The target was a MIP18 family-like domain-containing protein from Lactobacillales.

Target sequence: MRDDIKLNVRAKAISDQLVDQLETVYDTEIGLDIYNLGLIYEINLDADGHCKIITTFTEIACGCMDTVPNDIINALTQIDGINKVSVEVVWTPKWEVTRISRIGRAELGIAVR

Starting antibody Fv, with its heavy (H:) and light (L:) chains each numbered sequentially: VH: QITLKESGPTLVKPTQTLTLTCTFSGFSIDDSDKIVSWIRQPPGKALEWLASINPRNKKYYNPSLKSRLTVTKDTSKNQVVLTMTNMDPVDTATYYCARRYDTYFDYWGQGTLVTVSS VL: DIQMTQSPSSLSTSVGDRVTITCRASQDGDGWLAWYQQKPGKAPKLLIYDASSLQSGVASRFSGSGSGTDFTFTISSLQPEDVATYFCQQFDIVHVTFGQGTKLEIK

Modelled complex:
């Protein structure tokens, strides 16, 4: 799990499954999955299996705001132990290009500086 | 050493489909950090980015033209092909292929003027 | 998409003068802005990338500055060979937008 995502203990225990599912959810305008794009700020899993995702968007692709939250819900509810997913969209802190992972930068052809 | 060369028709009738080919020398279109792009310039007007394709065959299009554009690559010939449907006289422009490195275009073809006229 | 507004559209000045050209973006593009020189009948030539970085082989009289939405291109002392049209270019993760250009002439 990326070090710039806040996790509670329960979410950290299933990090590999969370990453695998989040990497299936795409910003279709950018053509990169939301995990490598760095859109996920927080993941909190409670004892009842309710998973809360705090996410943001780039300012480029407003159309993705209508579809990505549902895609996150559909992807994460496939994980055993997750019964319900809620997604909160925030605009602070503002997403910055420095949040694009090394894998994401390679896919987009952006040099690492 | 690095060269890009556009080829294709210079005259197209309205409603026809334009197909342009960019042939590369001095680098491979599968180079992991190089993006091939198509850019046009109507006479006396601004440059307009059309499309890009990366080494892994991911394609990006100008949103205002996306329904008319297709970009493909042929690695064996080291070529990239642009197709633009339903040409109109306003599409008359010099068409360039260019290599994007990072966030900017470091190498450009000489360009080919395409005139759309009856 | 980010819109680029470039000014002036044309400029006529003397050899040795300082030239200033500006580009304004409709929204912040994280400083991914480049400047190009284009002579008649030729493809653009990259001069400046990342708003202020000089491309290899480009004369030091060319410079760029700015951040956020406001960017400036400067020729410190105009030379005869600098007669051209100059364009800014913004990169927006996957999209590219160009300024409309500034035609630079010598009086």
């Amino acid at each position: 799990m990326r070090d710039d995502i806040k996790l509670n203990v329960r979410a950290k225990a299933i990090s590999d499954q969370l990453v695998d599912q989040l990497e299936t959810v795409y910003d279709t305008e950018i053509g990169l999955d939301i995990y490598n794009l760095g859109l996920i700020y927080e993941i909190n899993l409670d004892a009842d299996g309710h998973c809360k995702i705090i996410t943001t968007f780039t300012e480029i692709a407003c159309g993705c705001m209508d579809t990505v939250p549902n895609d996150i819900i559909n992807a994460l509810t496939q994980i055993d132990g997750i019964n319900k997913v809620s997604v909160e969209v925030v605009w602070t802190p503002k997403w910055e290009v420095t949040r694009i992972s090394r894998i994401g930068r390679a896919e987009l052809g952006i040099a690492v500086r | 050493q690095i060269t890009l060369k556009e080829s294709g028709p210079t005259l197209v009738k309205p409603t026809q489909t334009l197909t342009l080919t960019c042939t590369f020398s001095g680098f491979s279109i599968d180079d992991s950090d190089k993006i091939v792009s198509w850019i046009r310039q109507p006479p006396g007007k601004a440059l307009e980015w059309l499309a890009s394709i990366n080494p892994r065959n991911k394609k990006y299009y100008n949103p205002s033209l996306k329904s008319r554009l297709t970009v493909t690559k042929d690695t064996s010939k080291n070529q990239v092909v642009l197709t633009m449907t339903n040409m109109d006289p306003v599409d008359t422009a010099t068409y360039y292929c260019a290599r994007r490195y990072d966030t900017y275009f470091d190498y450009w073809g000489q360009g080919t003027l395409v005139t759309v006229s009856s | 998409d980010i819109q680029m507004t470039q000014s002036p559209s044309s400029l006529s000045t003397s050899v040795g003068d300082r030239v200033t050209i500006t580009c304004r973006a409709s929204q912040d593009g994280d400083g991914w802005l480049a400047w190009y020189q284009q002579k008649p009948g030729k493809a653009p030539k990259l001069l400046i990338y990342d708003a202020s970085s000089l491309q290899s082989g480009v004369a030091s009289r060319f410079s760029g500055s700015g951040s956020g939405t406001d960017f400036t291109f400067t020729i410190s002392s105009l030379q005869p060979e600098d007669v051209a049209t100059y364009f800014c270019q913004q990169f927006d993760i996957v999209h590219v937008t160009f300024g409309q250009g500034t035609k630079l002439e010598i009086k």

All structures and binding effects described here were predicted by computation, and none was measured.

The first variant paired H:S32M with L:W32F and was predicted to be harmless but no improvement, so the starting design remained the running best. H:Met32 rested against the target's Ala106 and Glu107, where serine had only grazed Ala106. The smaller ring of L:Phe32 kept target Val97 but traded Ile110 for Arg113. A gain and a loss may have cancelled.

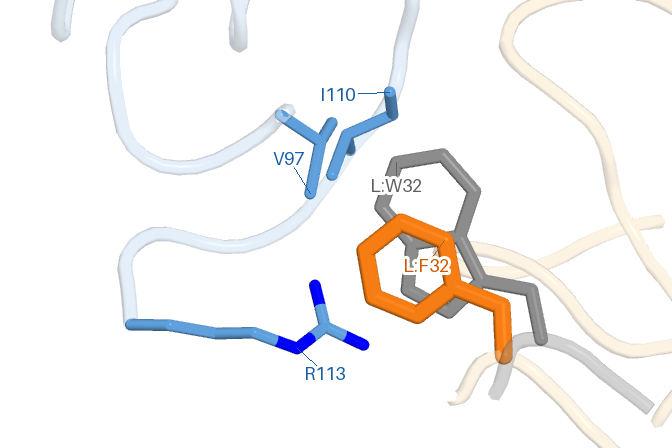
L:W32F with the old side chain in gray, the new one in orange, and target Val97, Ile110 and Arg113 in blue. The close-ups each come from a single predicted structure, whose polar contacts are dashed; the description keeps to bonds found in a majority of the models.

H:R100Q with L:I93V was inferior by the score and was dropped. H:Arg100 had hydrogen-bonded to the backbone of target Leu108, which the shorter glutamine apparently could not reach. L:Val93 stayed against target Ile30, Ile60 and Trp95 but lost Thr58. New bonds from H:Asn54 and H:Lys58 to the target backbone did not compensate.

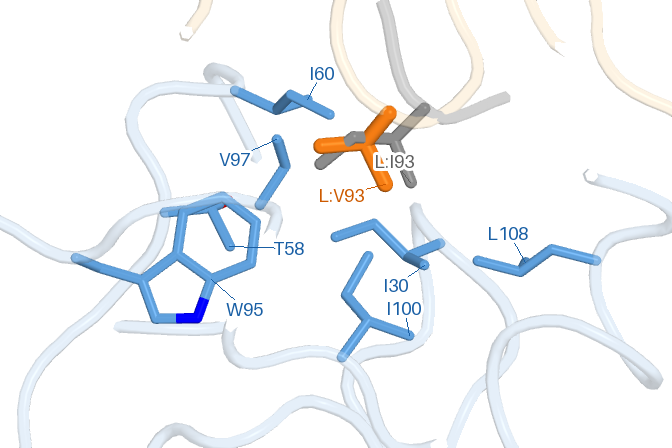
L:I93V among target Ile30, Thr58, Ile60 and Trp95.

Combining H:K58S and L:D50W left the expected affinity about the same, and neither was kept. H:Lys58 had merely brushed target Gly31, and serine made no lasting contact. Nor did L:Trp50, and target Arg113 lost its salt bridges to both L:Asp50 and H:Asp102. Those charge pairs seemed to be worth little, as is common where water competes for them.

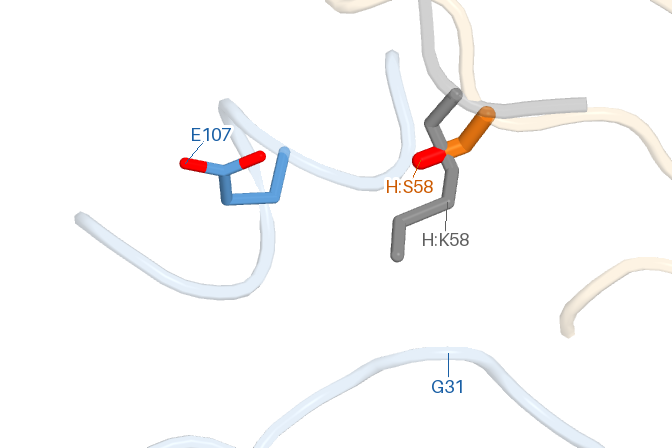
H:K58S near target Gly31 and Glu107.

H:R100G and H:D102E together were predicted to be very harmful and were discarded. The original CDR-H3 residues had hydrogen-bonded to the target backbone at Leu108, Gly109 and Ala111. The variant could not be placed reliably on the target, leaving no new contacts to compare. Glycine removes a side chain and adds flexibility, while glutamate moves the acid outward, so either might have spoiled the loop's fit.

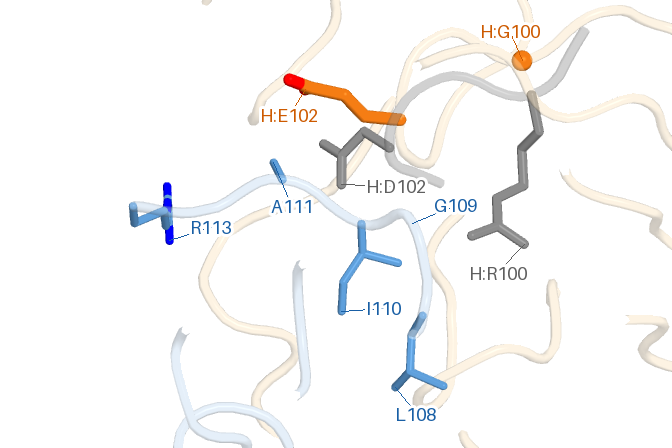
H:R100G and H:D102E beside target Leu108 to Ala111 and Arg113.

L:D50Q plus L:I93W was expected to reduce affinity, so the starting design stood. L:Gln50 gave up the salt bridge to target Arg113. L:Trp93 reached target Ile100, Leu108 and Ile110 but left Thr58 and Ile60, while L:Asp30, L:Trp32 and L:Val94 each lost contact with a hydrophobic partner. Since losing that salt bridge had been tolerated before, the bulky indole was the likelier cause.

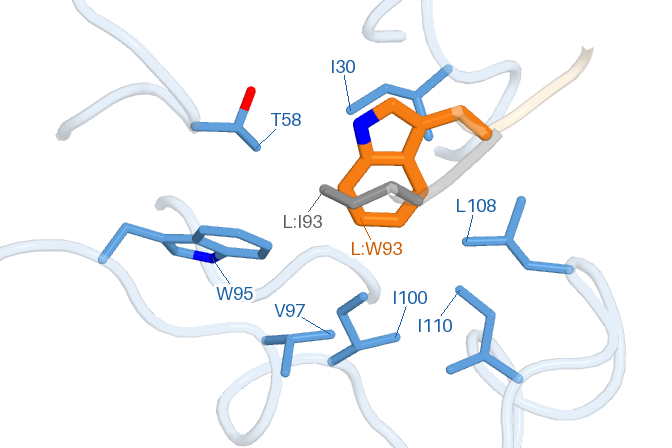
L:I93W among target Ile30, Trp95, Ile100, Leu108 and Ile110.

The variant carrying H:N54L and H:D102S was superior by the score and became the running best. H:Asn54 had hardly met target Glu107, whereas leucine lay against Leu108, a natural hydrophobic pairing. H:Ser102 kept the contact and hydrogen bond with target Ala111 but gave up the bond to Gly109 and the salt bridge to Arg113. Its neighbors H:Tyr101 and H:Thr103 settled onto target Ala111 and Ile110, so better nonpolar contact may have outweighed the polar losses.

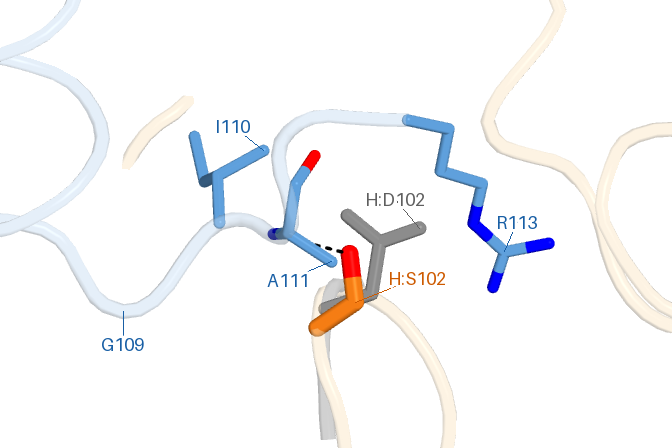
H:D102S beside target Gly109, Ile110, Ala111 and Arg113.

H:R56K with L:I93Y was expected to reduce affinity sharply and was set aside. Lysine preserved the charge of H:Arg56 but not its salt bridge to target Glu107. L:Tyr93 exchanged target Thr58 for Val97 and Ile100, while L:Asp92 came off Ile60 and H:Tyr101 off Ala111. Another large ring here may have unsettled the interface, though the lost salt bridge could have shared the blame.

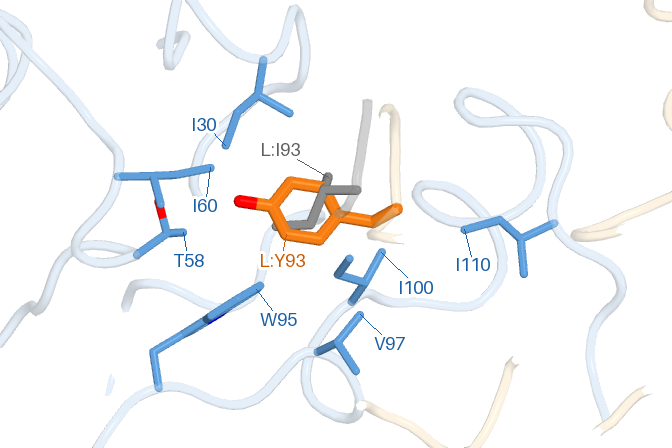
L:I93Y among target Ile30, Thr58, Ile60, Trp95, Val97 and Ile100.

L:Q27K and L:F91V were predicted to be harmful as a pair and were not kept. L:Lys27 turned a faint contact with target Glu59 into a salt bridge. However, L:Val91 no longer reached target Ile110 as phenylalanine had, and H:Arg100 lost its bond to Leu108. The new charge pair seemed a poor trade for a looser hold on that stretch.

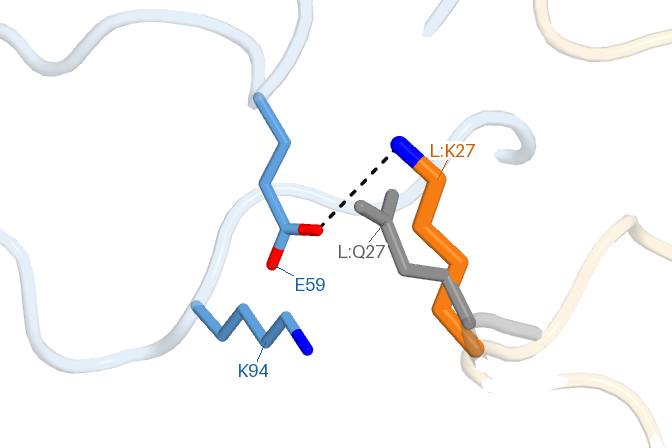
L:Q27K near target Glu59 and Lys94, with the old binder laid onto the new pose.

H:L54D together with the reversion H:S102D was inferior by the score, leaving the running best unchanged. H:Asp54 abandoned target Leu108, whose hydrocarbon side chain offers a carboxylate little. H:Asp102 restored the salt bridge to target Arg113 and other polar contacts appeared, but H:Ile35 and H:Tyr101 lifted off Gly109 and Ala111. Once more, polar gains apparently failed to repay lost packing.

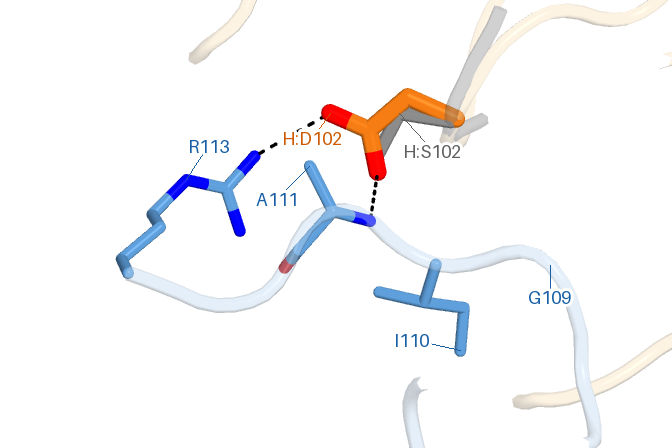
H:S102D beside target Gly109, Ile110, Ala111 and Arg113.

H:Y60H with L:F91L was predicted to be helpful, and both mutations were carried forward. Histidine kept tyrosine's hydrogen bond to the backbone of target Ile30, and leucine covered Ile110 as phenylalanine had. Elsewhere, H:Lys66 gained a salt bridge to target Glu29, while L:Asp92 moved from Ile60 to the similarly charged Glu59. These mixed changes did not clearly explain the improvement.

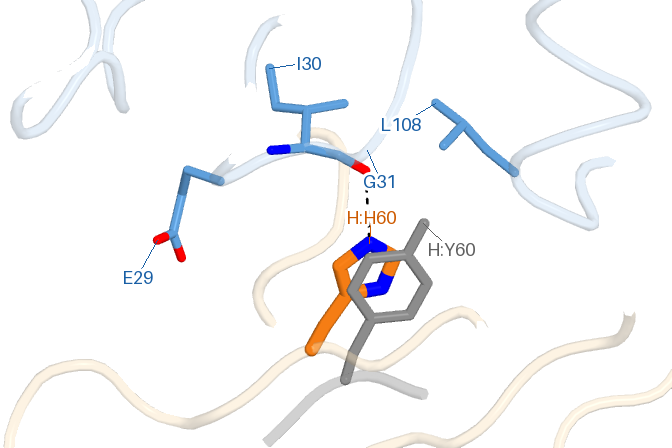
H:Y60H near target Glu29, Ile30, Gly31 and Leu108.

A variant combining H:S32T, H:D33F, H:L54G and L:I93T was far inferior by the score and was rejected. H:Thr32 remained peripheral, and H:Phe33 spread over target Gly109, Ile110 and Ala111, where aspartate had made little contact. But H:Gly54 had no side chain to offer target Leu108, and the small, polar L:Thr93 kept only Ile30, losing Thr58, Ile60 and Trp95. The binder shifted on the target, plausibly because these hydrophobic anchors had weakened.

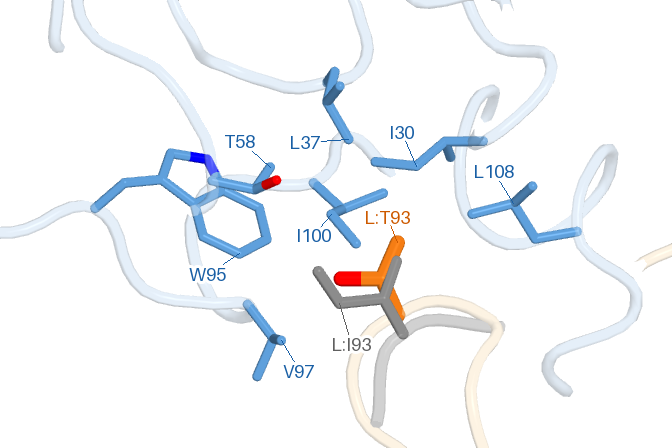
L:I93T among target Ile30, Leu37, Thr58 and Trp95.

L:I93V and L:H95V together were expected to reduce affinity, and the running best held. As before, L:Val93 lost target Thr58 but retained Ile30, Ile60 and Trp95. L:Val95 still met target Ile60 but could not replace histidine's hydrogen bond to Glu29, and H:Ser102 slipped off Ile110. These losses probably outweighed a new hydrogen bond between L:Gln27 and target Glu59.

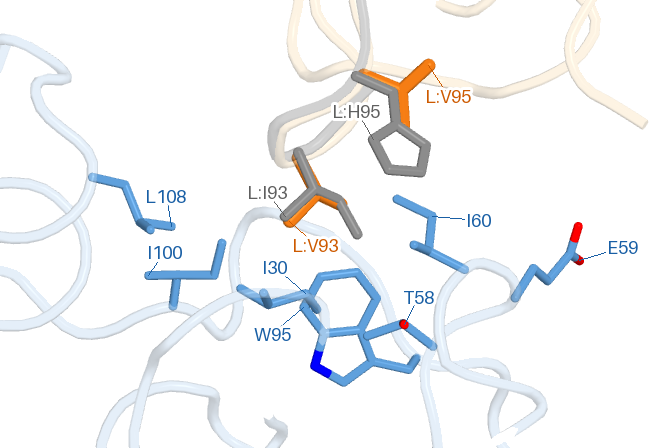
L:I93V and L:H95V near target Ile30, Thr58, Glu59, Ile60 and Trp95.

The same L:I93V and L:H95V, joined by H:R56N and L:D92Y, were expected to enhance affinity, and all four entered the running best. The valines made the same contacts as in the previous variant, so the comparison pointed to the added pair. L:Tyr92 removed an acid from beside target Glu59 and laid a ring across Glu59, Ile60 and Val97. H:Asn56 bonded to the backbone of target Glu107, while H:Lys58 took over arginine's salt bridge to that residue. Either mutation, or both, could have driven the gain.

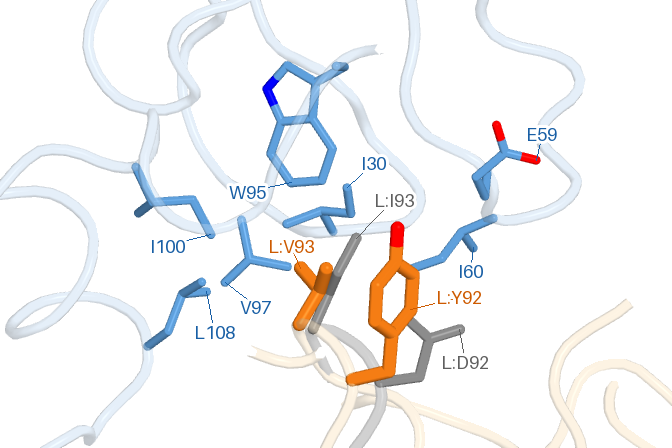
L:I93V and L:D92Y near target Ile30, Glu59, Ile60, Trp95 and Val97.

H:S102D with L:D30G was about level by the score and was not adopted. H:Asp102 regained the salt bridge to target Arg113 but lost Ile110. L:Gly30 gave up aspartate's salt bridge to target Arg105 and most of its contact with Val97, while L:Tyr92 gained contact with Trp95 and the Glu59 backbone. The exchanges appeared to balance, hinting that H:L54D had been the costlier half of the earlier pairing with H:S102D.

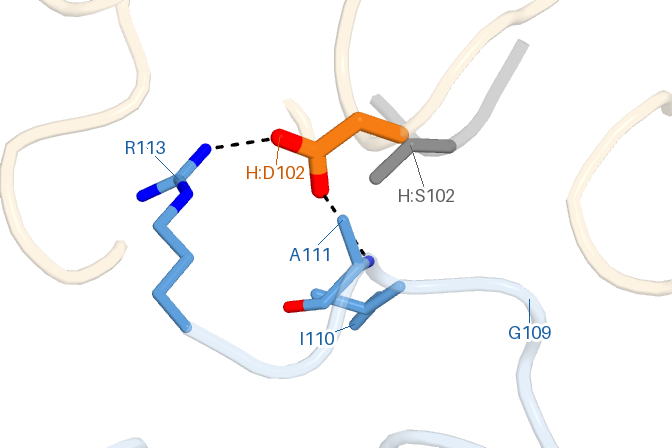
H:S102D alongside target Gly109 to Ala111 and Arg113.

Together, H:S32A, H:R100K, H:S102Y and L:L91V were predicted to be harmful, and none was retained. H:Ala32 lost only glancing contacts. H:Tyr102 extended to target Val112 but dropped the hydrogen bond to Ala111, and H:Lys100 did not reproduce arginine's bond to Leu108. L:Val91 scarcely reached target Ile110. This suggested that reach and hydrogen-bond geometry mattered more along this stretch than charge or added bulk.

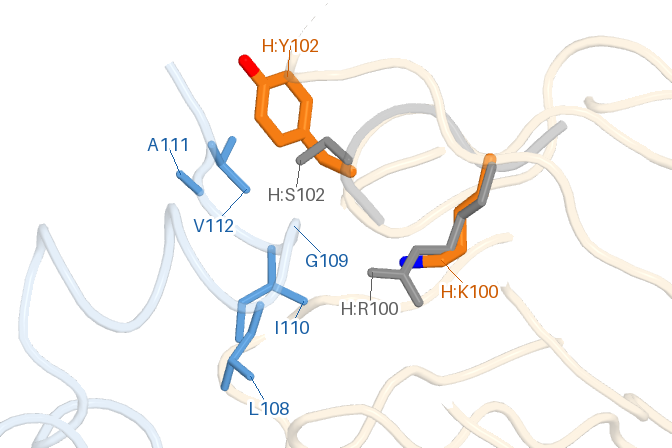
H:S102Y and H:R100K beside target Leu108 to Val112.

H:S102I plus L:V93Y was expected to reduce affinity greatly and was discarded. Lacking a hydroxyl, H:Ile102 touched target Ala111 without bonding to it, and it also lost Ile110. L:Tyr93 reached well beyond valine's partners, to target residues including Leu37, Ile100 and Leu108, yet H:Lys58 and H:Arg100 lost their bonds to the target backbone. The ring may have won its contacts at the expense of the heavy chain's fit.

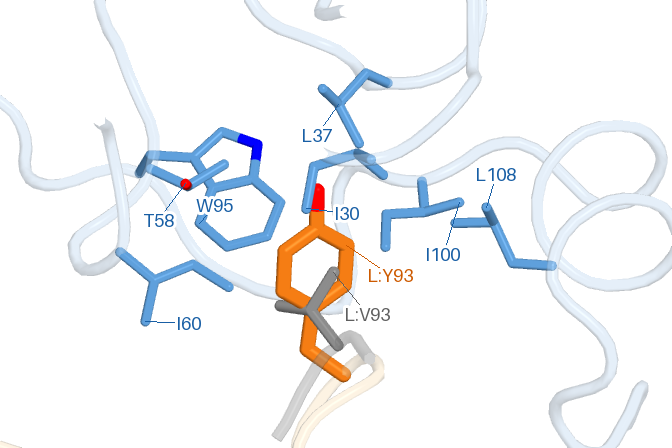
L:V93Y among target Ile30, Leu37, Ile60, Trp95, Ile100 and Leu108.

H:D33Q with H:N56H was predicted to be harmless, with no gain to carry forward. H:Gln33 turned a light touch on target Ala111 into a closer contact. H:His56 lost asparagine's bond to the target Glu107 backbone, and H:Lys58 lost its salt bridge to the same residue. Either these changes offset each other or each mattered little.

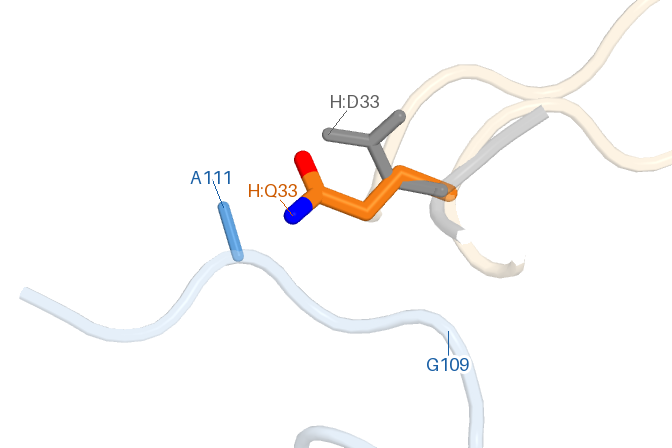
H:D33Q near target Gly109 and Ala111.

The overall best design carried H:N54L, H:R56N, H:Y60H, H:D102S, L:F91L, L:D92Y, L:I93V and L:H95V. It was far superior to the start by the score, and its interface was predicted with confidence.

Final sequence: VH: QITLKESGPTLVKPTQTLTLTCTFSGFSIDDSDKIVSWIRQPPGKALEWLASILPNNKKHYNPSLKSRLTVTKDTSKNQVVLTMTNMDPVDTATYYCARRYSTYFDYWGQGTLVTVSS VL: DIQMTQSPSSLSTSVGDRVTITCRASQDGDGWLAWYQQKPGKAPKLLIYDASSLQSGVASRFSGSGSGTDFTFTISSLQPEDVATYFCQQLYVVVVTFGQGTKLEIK

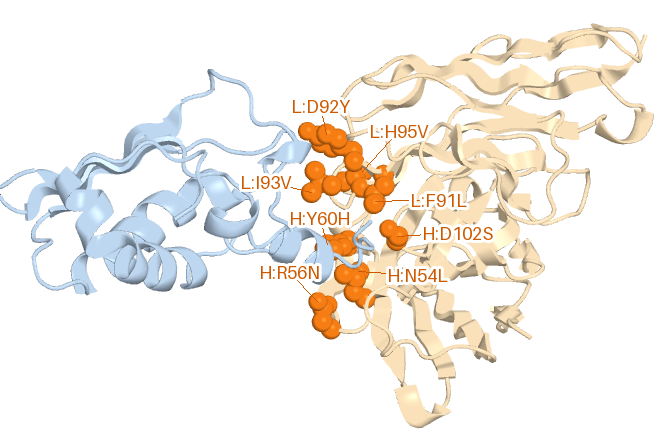
The final complex, with the target in pale blue, the binder in pale orange and the side chains changed from the start as orange spheres.

Against this target, the predictions favored hydrogen bonds to exposed backbone combined with well-sized hydrophobic side chains, although mutations always came in groups and each position's role is an inference. Along target Glu107 to Ala111, that meant leucine at H:54 against Leu108, arginine at H:100 to reach the backbone, a small polar residue such as serine at H:102, and leucine or phenylalanine at L:91 against Ile110. H:Lys58 and H:His60 held the target backbone at Gly31 and Ile30.

At the patch formed by target Ile30, Ile60 and Trp95, the predictions favored isoleucine or valine at L:93, with valine advancing only alongside H:Asn56 and a neutral tyrosine at L:92 beside target Glu59. They argued against aromatic rings or threonine at L:93, valine at L:91, glycine or aspartate at H:54, and replacing H:Arg100. Salt bridges to target Arg113 appeared dispensable, and new charge pairs did not seem worth the loss of a hydrophobic anchor.